Interviewer: The target is bacterial S-adenosylmethionine decarboxylase: MVEAHGCAAASLADLARLEALFARLIEEMRLCAIAPVQWHQFPVTGGVTGLALLAESHLACHTFPEFGTLCLNLFCCRPRPVWDFETALRWGFGARRVSIRTVERPYA

The starting minibinder is: GPYTLKLDTTKESLQRKESYGFAALKDGDEIVSSAAYVLKYVNGKPVVTVDKFADSDITKKMVKEAFAEKGVKNAKVTIVVQN

In silico complex, binder last:
Amino acid sequence: MVEAHGCAAASLADLARLEALFARLIEEMRLCAIAPVQWHQFPVTGGVTGLALLAESHLACHTFPEFGTLCLNLFCCRPRPVWDFETALRWGFGARRVSIRTVERPYA
Amino acid sequence: GPYTLKLDTTKESLQRKESYGFAALKDGDEIVSSAAYVLKYVNGKPVVTVDKFADSDITKKMVKEAFAEKGVKNAKVTIVVQN
Repeated sequence: MVEAHGCAAASLADLARLEALFARLIEEMRLCAIAPVQWHQFPVTGGVTGLALLAESHLACHTFPEFGTLCLNLFCCRPRPVWDFETALRWGFGARRVSIRTVERPYA
Repeated sequence: GPYTLKLDTTKESLQRKESYGFAALKDGDEIVSSAAYVLKYVNGKPVVTVDKFADSDITKKMVKEAFAEKGVKNAKVTIVVQN
């Protein structure tokens, strides 16, 4: 679970930035998308939801321009390399604070 | 002080046929503007498209120099403006 706060509202309504974020994540964490990423932008807030179906997992996000918040979830069946979410979210979205929570699955 | 432009990317990413990342315009340590970019090679030549930066010769030059610093020389820079 990744949460970014204090983001620039315009960046959170920018589909191209979210597409770039997903493309980097999929490539650099060696994930395998099995379909095009599904995107929906909400007409009132400009918030964006994104869902990537992966060969072994999924990647999802939702942005809240009205609160300056980005939420991202990556579910993985296997351990993955640590990825520098803080730098990417600061540079891409103006995040002032990034929190990362990793939940391990003890029975997989 | 003078603005600098820096890239958030890796050497491995920049060597691919298609590379995605972020460019940040900085005033000291402060990011004052940022954009997503796509690097593609067209006929062996690097072509960089940057979304929603100010479309100016100065900005194009700064982007070109930032990529040259990372080893991607003589990139053709196109800026897509926000409507």

Designer: All structures and binding effects here are model predictions, so experiments might show something different.

Interviewer: What does Lys6Trp do? The binder's Lys6, on its first strand, rests against target Trp91.

Designer: It is predicted to diminish binding. No reliable bound arrangement emerges, perhaps because a rigid double ring fits poorly where a flexible chain lay.

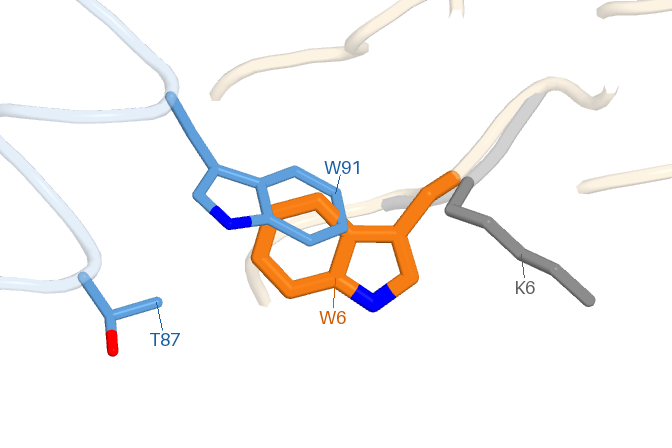
Lys6Trp overlaid on the earlier pose near target Thr87 and Trp91, with the old side chain gray, the new one orange and target residues blue. The close-ups each come from a single predicted structure, whose polar contacts are dashed; the text counts only contacts that most of the models share.

Interviewer: Ile31, on the binder's third strand, also touches target Trp91. What about Ile31Leu?

Designer: The modelled interaction gets weaker, and the binder's placement becomes uncertain. Isoleucine branches closer to the backbone, which may suit both the strand and the fit against the ring.

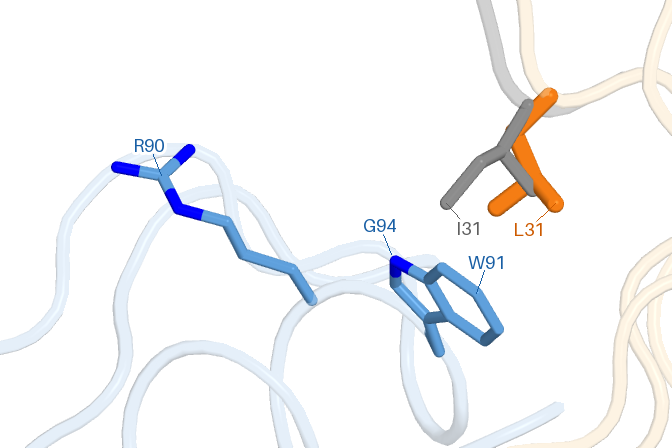
Ile31Leu with target Arg90, Trp91 and Gly94.

Interviewer: And Lys6Tyr, replacing that lysine beside target Trp91?

Designer: Predicted binding is reduced, with no dependable pose. Both aromatic replacements lose out, suggesting this spot prefers a slender, flexible chain.

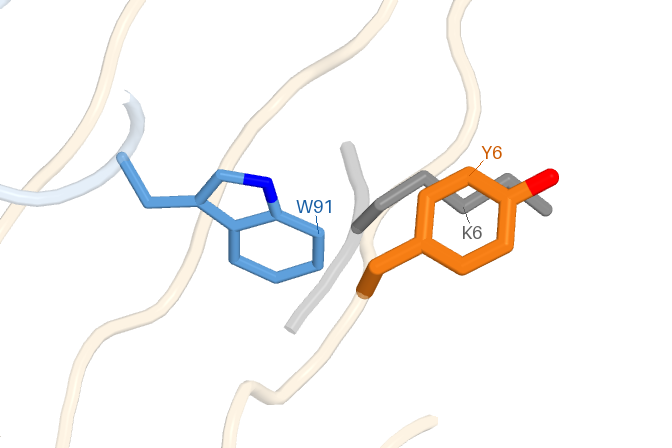
Lys6Tyr beside target Trp91.

Interviewer: Tyr20, on the binder's second strand, covers Ala20 and Ala23 of a target helix. How does Tyr20Leu fare?

Designer: It weakens the modelled interaction, leaving the docking unresolved. Leucine could be too short to cover those alanines, and it lacks a polar tip.

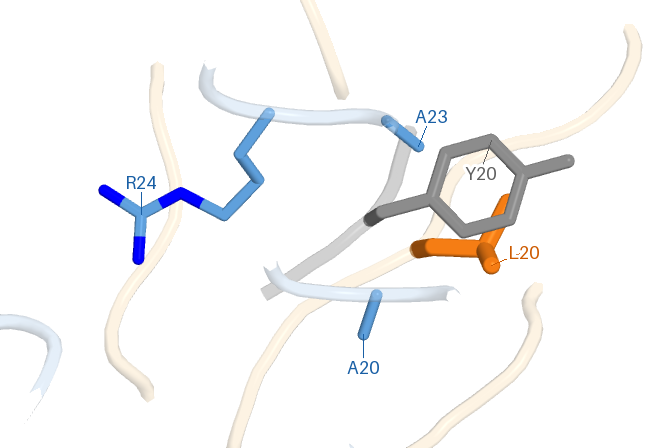
Tyr20Leu with target Ala20, Ala23 and Arg24.

Interviewer: What if the edit over those alanines is Tyr20Arg?

Designer: That is predicted to boost binding, and it becomes the baseline. Arginine keeps both alanine contacts and forms a salt bridge with target Glu19, while binder Ala36 and Asp51 gain contact with target Ala16. A long stem ending in a positive charge probably suits a nonpolar patch with an acidic rim.

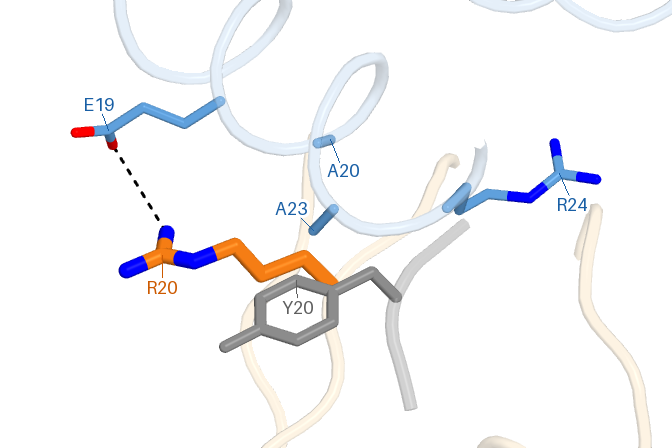
Tyr20Arg with target Glu19, Ala20, Ala23 and Arg24.

Interviewer: Ala24, along the same binder strand, touches target Trp91. What happens with Ala24Val?

Designer: Predicted binding is reduced. Valine still meets Trp91, and binder Phe22 gains target Phe93, but binder Lys26 loses Trp91 and Asp51 loses target Ala16. The added bulk may nudge the sheet out of position.

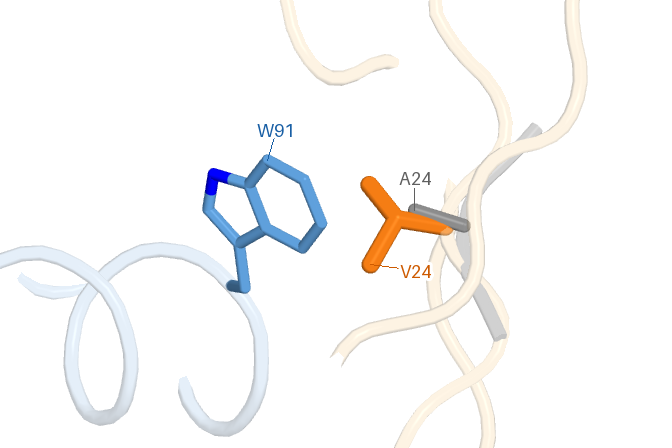
Ala24Val beside target Trp91.

Interviewer: On the binder's fourth strand, Lys52 lies against target Asp14 and forms a salt bridge with it. What of Lys52Arg?

Designer: The modelled interaction gets weaker. The bridge survives without the close packing, while binder Arg20 loses its bridge to target Glu19 and its contact with target Ala20. Binder Ser13 also loses a hydrogen bond to target Glu27. Keeping the charge apparently doesn't preserve the fit.

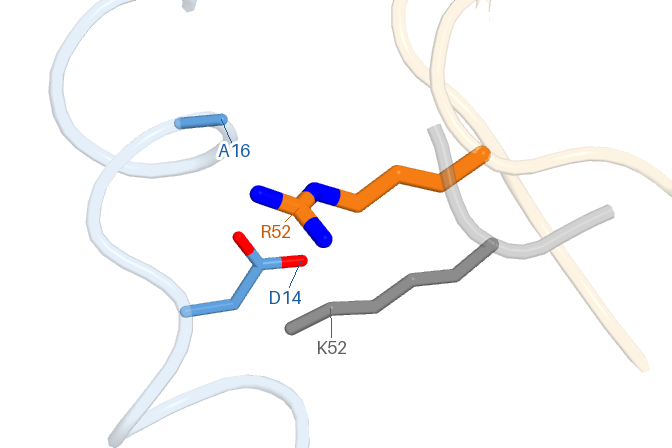
Lys52Arg with target Asp14 and Ala16.

Interviewer: How about Ala36Gln, where the binder's third strand meets target Ala16 and Arg17?

Designer: This is predicted to diminish binding, and the complex has no convincing arrangement. There may be little room for more than a methyl group against that helix.

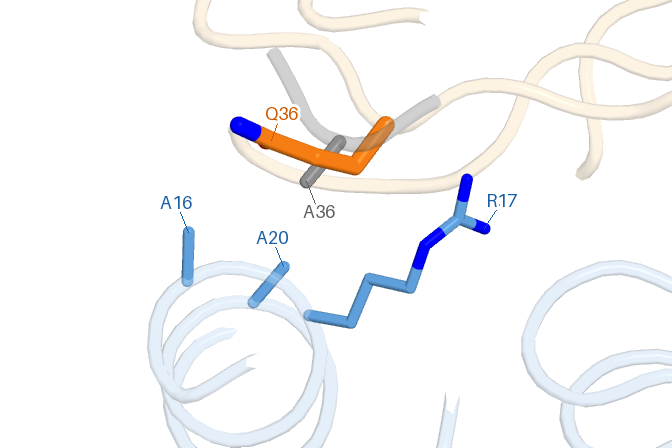
Ala36Gln with target Ala16, Arg17 and Ala20.

Interviewer: Nearby, binder Ser34 hydrogen-bonds to target Arg17 through both backbone and side chain, and to the backbone of target Trp91. What does Ser34His do?

Designer: Predicted binding is greatly reduced. The model cannot place the binder reliably, likely because a ring can't reproduce the bonds of a small hydroxyl in that space.

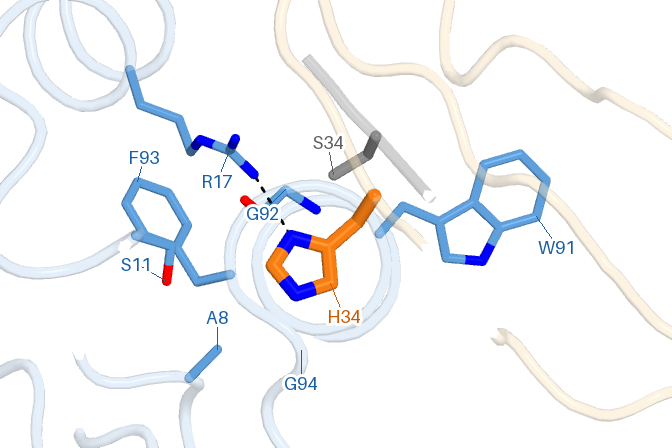
Ser34His amid target residues including Arg17, Trp91 and Gly92.

Interviewer: Asp51, on the binder's fourth strand, touches target Ala16 and sits close to the negative charge of target Asp14. And Asp51Tyr?

Designer: The modelled interaction gets stronger, so this edit joins Tyr20Arg in the baseline. Tyrosine keeps the Ala16 contact, though binder Lys52 loses its bridge to Asp14. Removing the repulsion between like charges plausibly outweighs that loss.

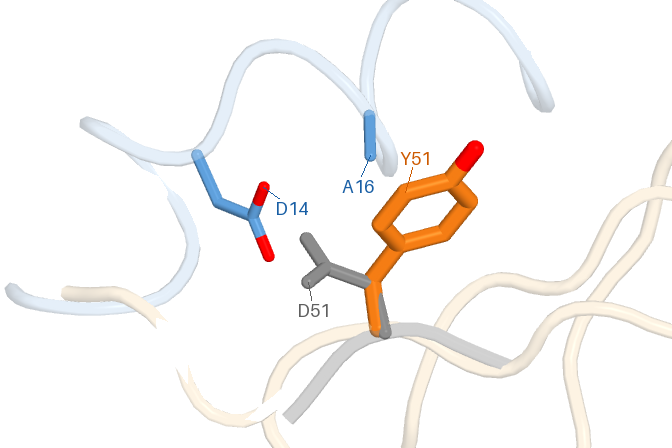
Asp51Tyr with target Asp14 and Ala16.

Interviewer: Lys70, in the binder's second helix, has no consistent contact with the target. What comes of Lys70Leu?

Designer: Predicted binding is greatly improved, and the edit is carried forward. Leucine makes no lasting contact either. Elsewhere, binder Thr9 gains a hydrogen bond to target Arg24, and binder Phe53 meets target Ala10 and Ser11. Binder Lys6 and Lys26 leave target Trp91, and Asp8 loses a backbone hydrogen bond to Arg24. Leucine may steady the binder's fold, but the contacts don't establish the cause.

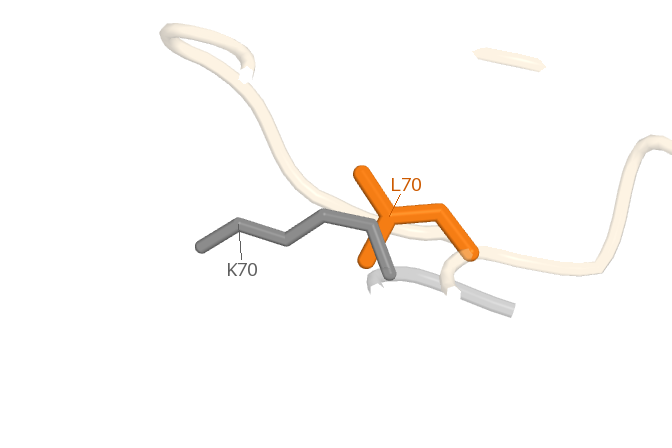
Lys70Leu, with no target residue close enough to draw.

Interviewer: Binder Arg20 now lies against target Glu19, Ala20 and Ala23, without the salt bridge. What about Arg20Gln?

Designer: The edit is predicted to diminish binding. Glutamine retains the alanines but loses Glu19. Binder Lys6 and Lys26 return to target Trp91, while the hydrogen bonds from Thr9 and Ser13 disappear. Arginine's reach and charge both seem useful.

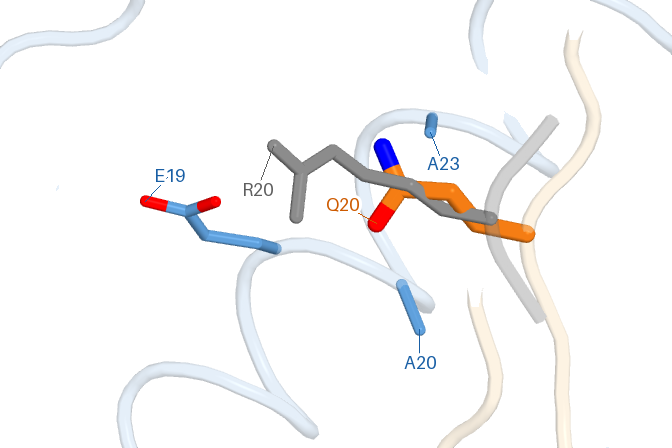
Arg20Gln with target Glu19, Ala20 and Ala23.

Interviewer: Asp29 sits in a binder loop with no regular target partner. How does Asp29Glu do?

Designer: Predicted binding is essentially unchanged, so the baseline stays. Glutamate only grazes target Arg90, presumably too lightly to matter.

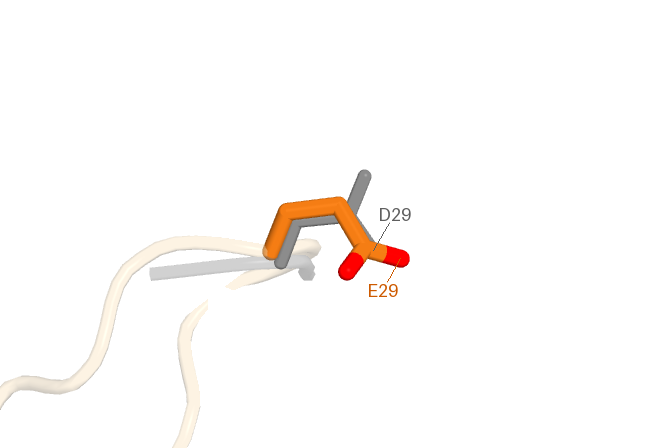
Asp29Glu, with no target residue near enough to show.

Interviewer: What does Ser34Phe do to the binder serine bonded to target Arg17 and Trp91?

Designer: The modelled interaction gets much weaker, with no trustworthy pose. Phenylalanine removes the hydroxyl and adds bulk. Together with the histidine design, that suggests a tight polar site.

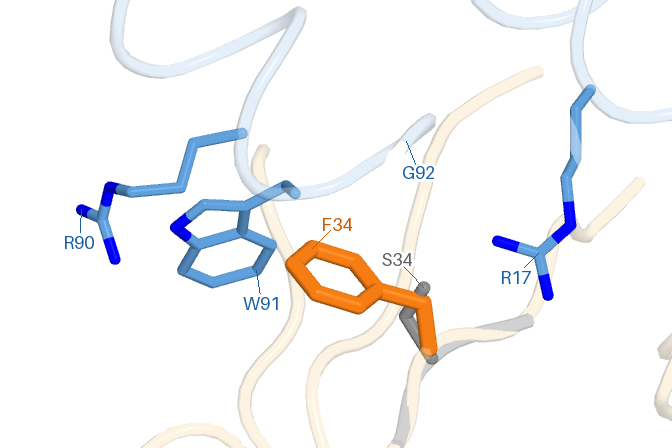
Ser34Phe overlaid on the earlier pose, with target Arg17, Arg90, Trp91 and Gly92.

Interviewer: And Ala36Met, at the binder alanine facing target Ala16 and Arg17?

Designer: It is predicted to diminish binding sharply. Methionine keeps both partners and adds target Ala20, and binder Lys6, Asp8 and Phe22 gain contacts around target Trp91. But the Thr9 and Ser13 hydrogen bonds go, as does Arg20's contact with target Glu19. As with glutamine, size is the likely problem, and extra contacts don't compensate.

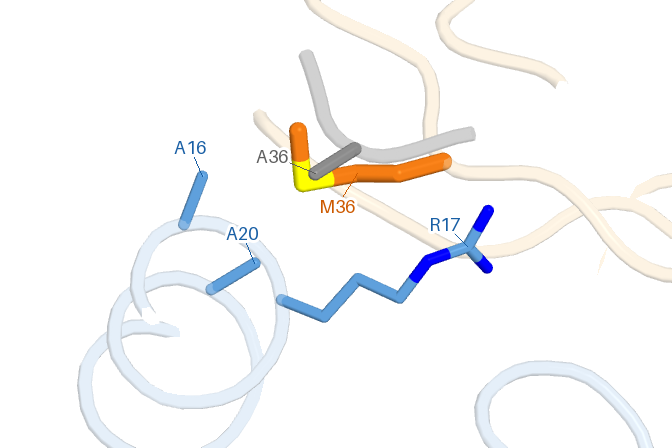
Ala36Met with target Ala16, Arg17 and Ala20.

Interviewer: Its neighbour in the binder, Ala35, just brushes target Arg17. What happens with Ala35Tyr?

Designer: Predicted binding is much reduced. Tyrosine also only brushes Arg17. Binder Asp8 regains its backbone bond to target Arg24, but Thr9 loses its bond there, and Phe53 leaves target Ala10 and Ser11. Strand side chains alternate direction, so the ring may disturb the binder's own core.

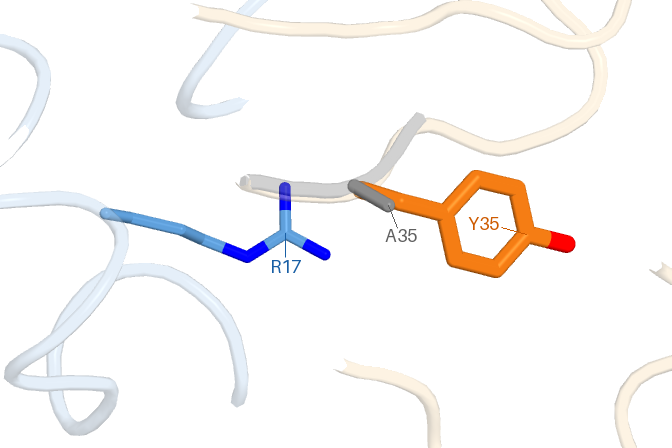
Ala35Tyr near target Arg17.

Interviewer: Phe22, on the binder's second strand, nestles among target Arg17, Ala20, Leu21, Trp91 and Gly92. What about Phe22Glu?

Designer: The modelled interaction gets far weaker, and no clear complex emerges. Burying a charge in that largely nonpolar pocket is probably costly, even with Arg17 nearby.

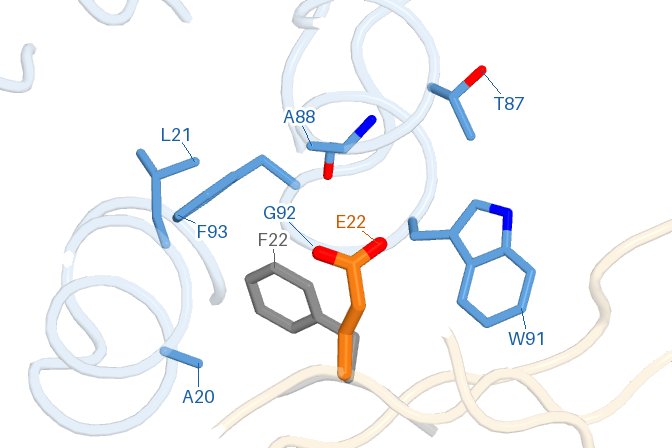
Phe22Glu overlaid on the earlier pose, with target residues including Ala20, Leu21, Trp91 and Gly92.

Interviewer: Which design is best overall?

Designer: The one combining Tyr20Arg, Asp51Tyr and Lys70Leu. Its predicted binding is greatly improved over the start, and its interface is modelled with confidence.

Its sequence is: GPYTLKLDTTKESLQRKESRGFAALKDGDEIVSSAAYVLKYVNGKPVVTVYKFADSDITKKMVKEAFAELGVKNAKVTIVVQN

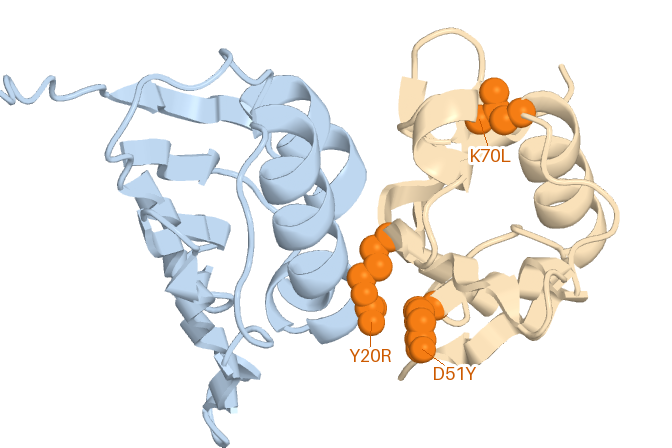
The final complex, with the target pale blue, the binder pale orange and the edited side chains as orange spheres.

Interviewer: What does this target want from a binder?

Designer: The predictions favor an aromatic anchor, Phe22, between target Leu21 and Trp91, with Ala24 and Ile31 fitted against that tryptophan. They favor a small hydroxyl at Ser34, linking target Arg17 to the Trp91 backbone, and alanines at binder positions 35 and 36.

Around that centre, they prefer a long, positive Arg20 reaching target Glu19, an uncharged Tyr51 near target Asp14, and leucine at 70, away from the interface. Binder Phe53 adds packing, and Asp8, Thr9, Ser13 and Gln82 add polar contacts, though no edit tests them directly.

They disfavor rings at binder positions 6, 34 and 35, extra bulk at 24 and 36, and negative charge at 22 or 51. Even conservative edits such as Ile31Leu and Lys52Arg are predicted to diminish binding.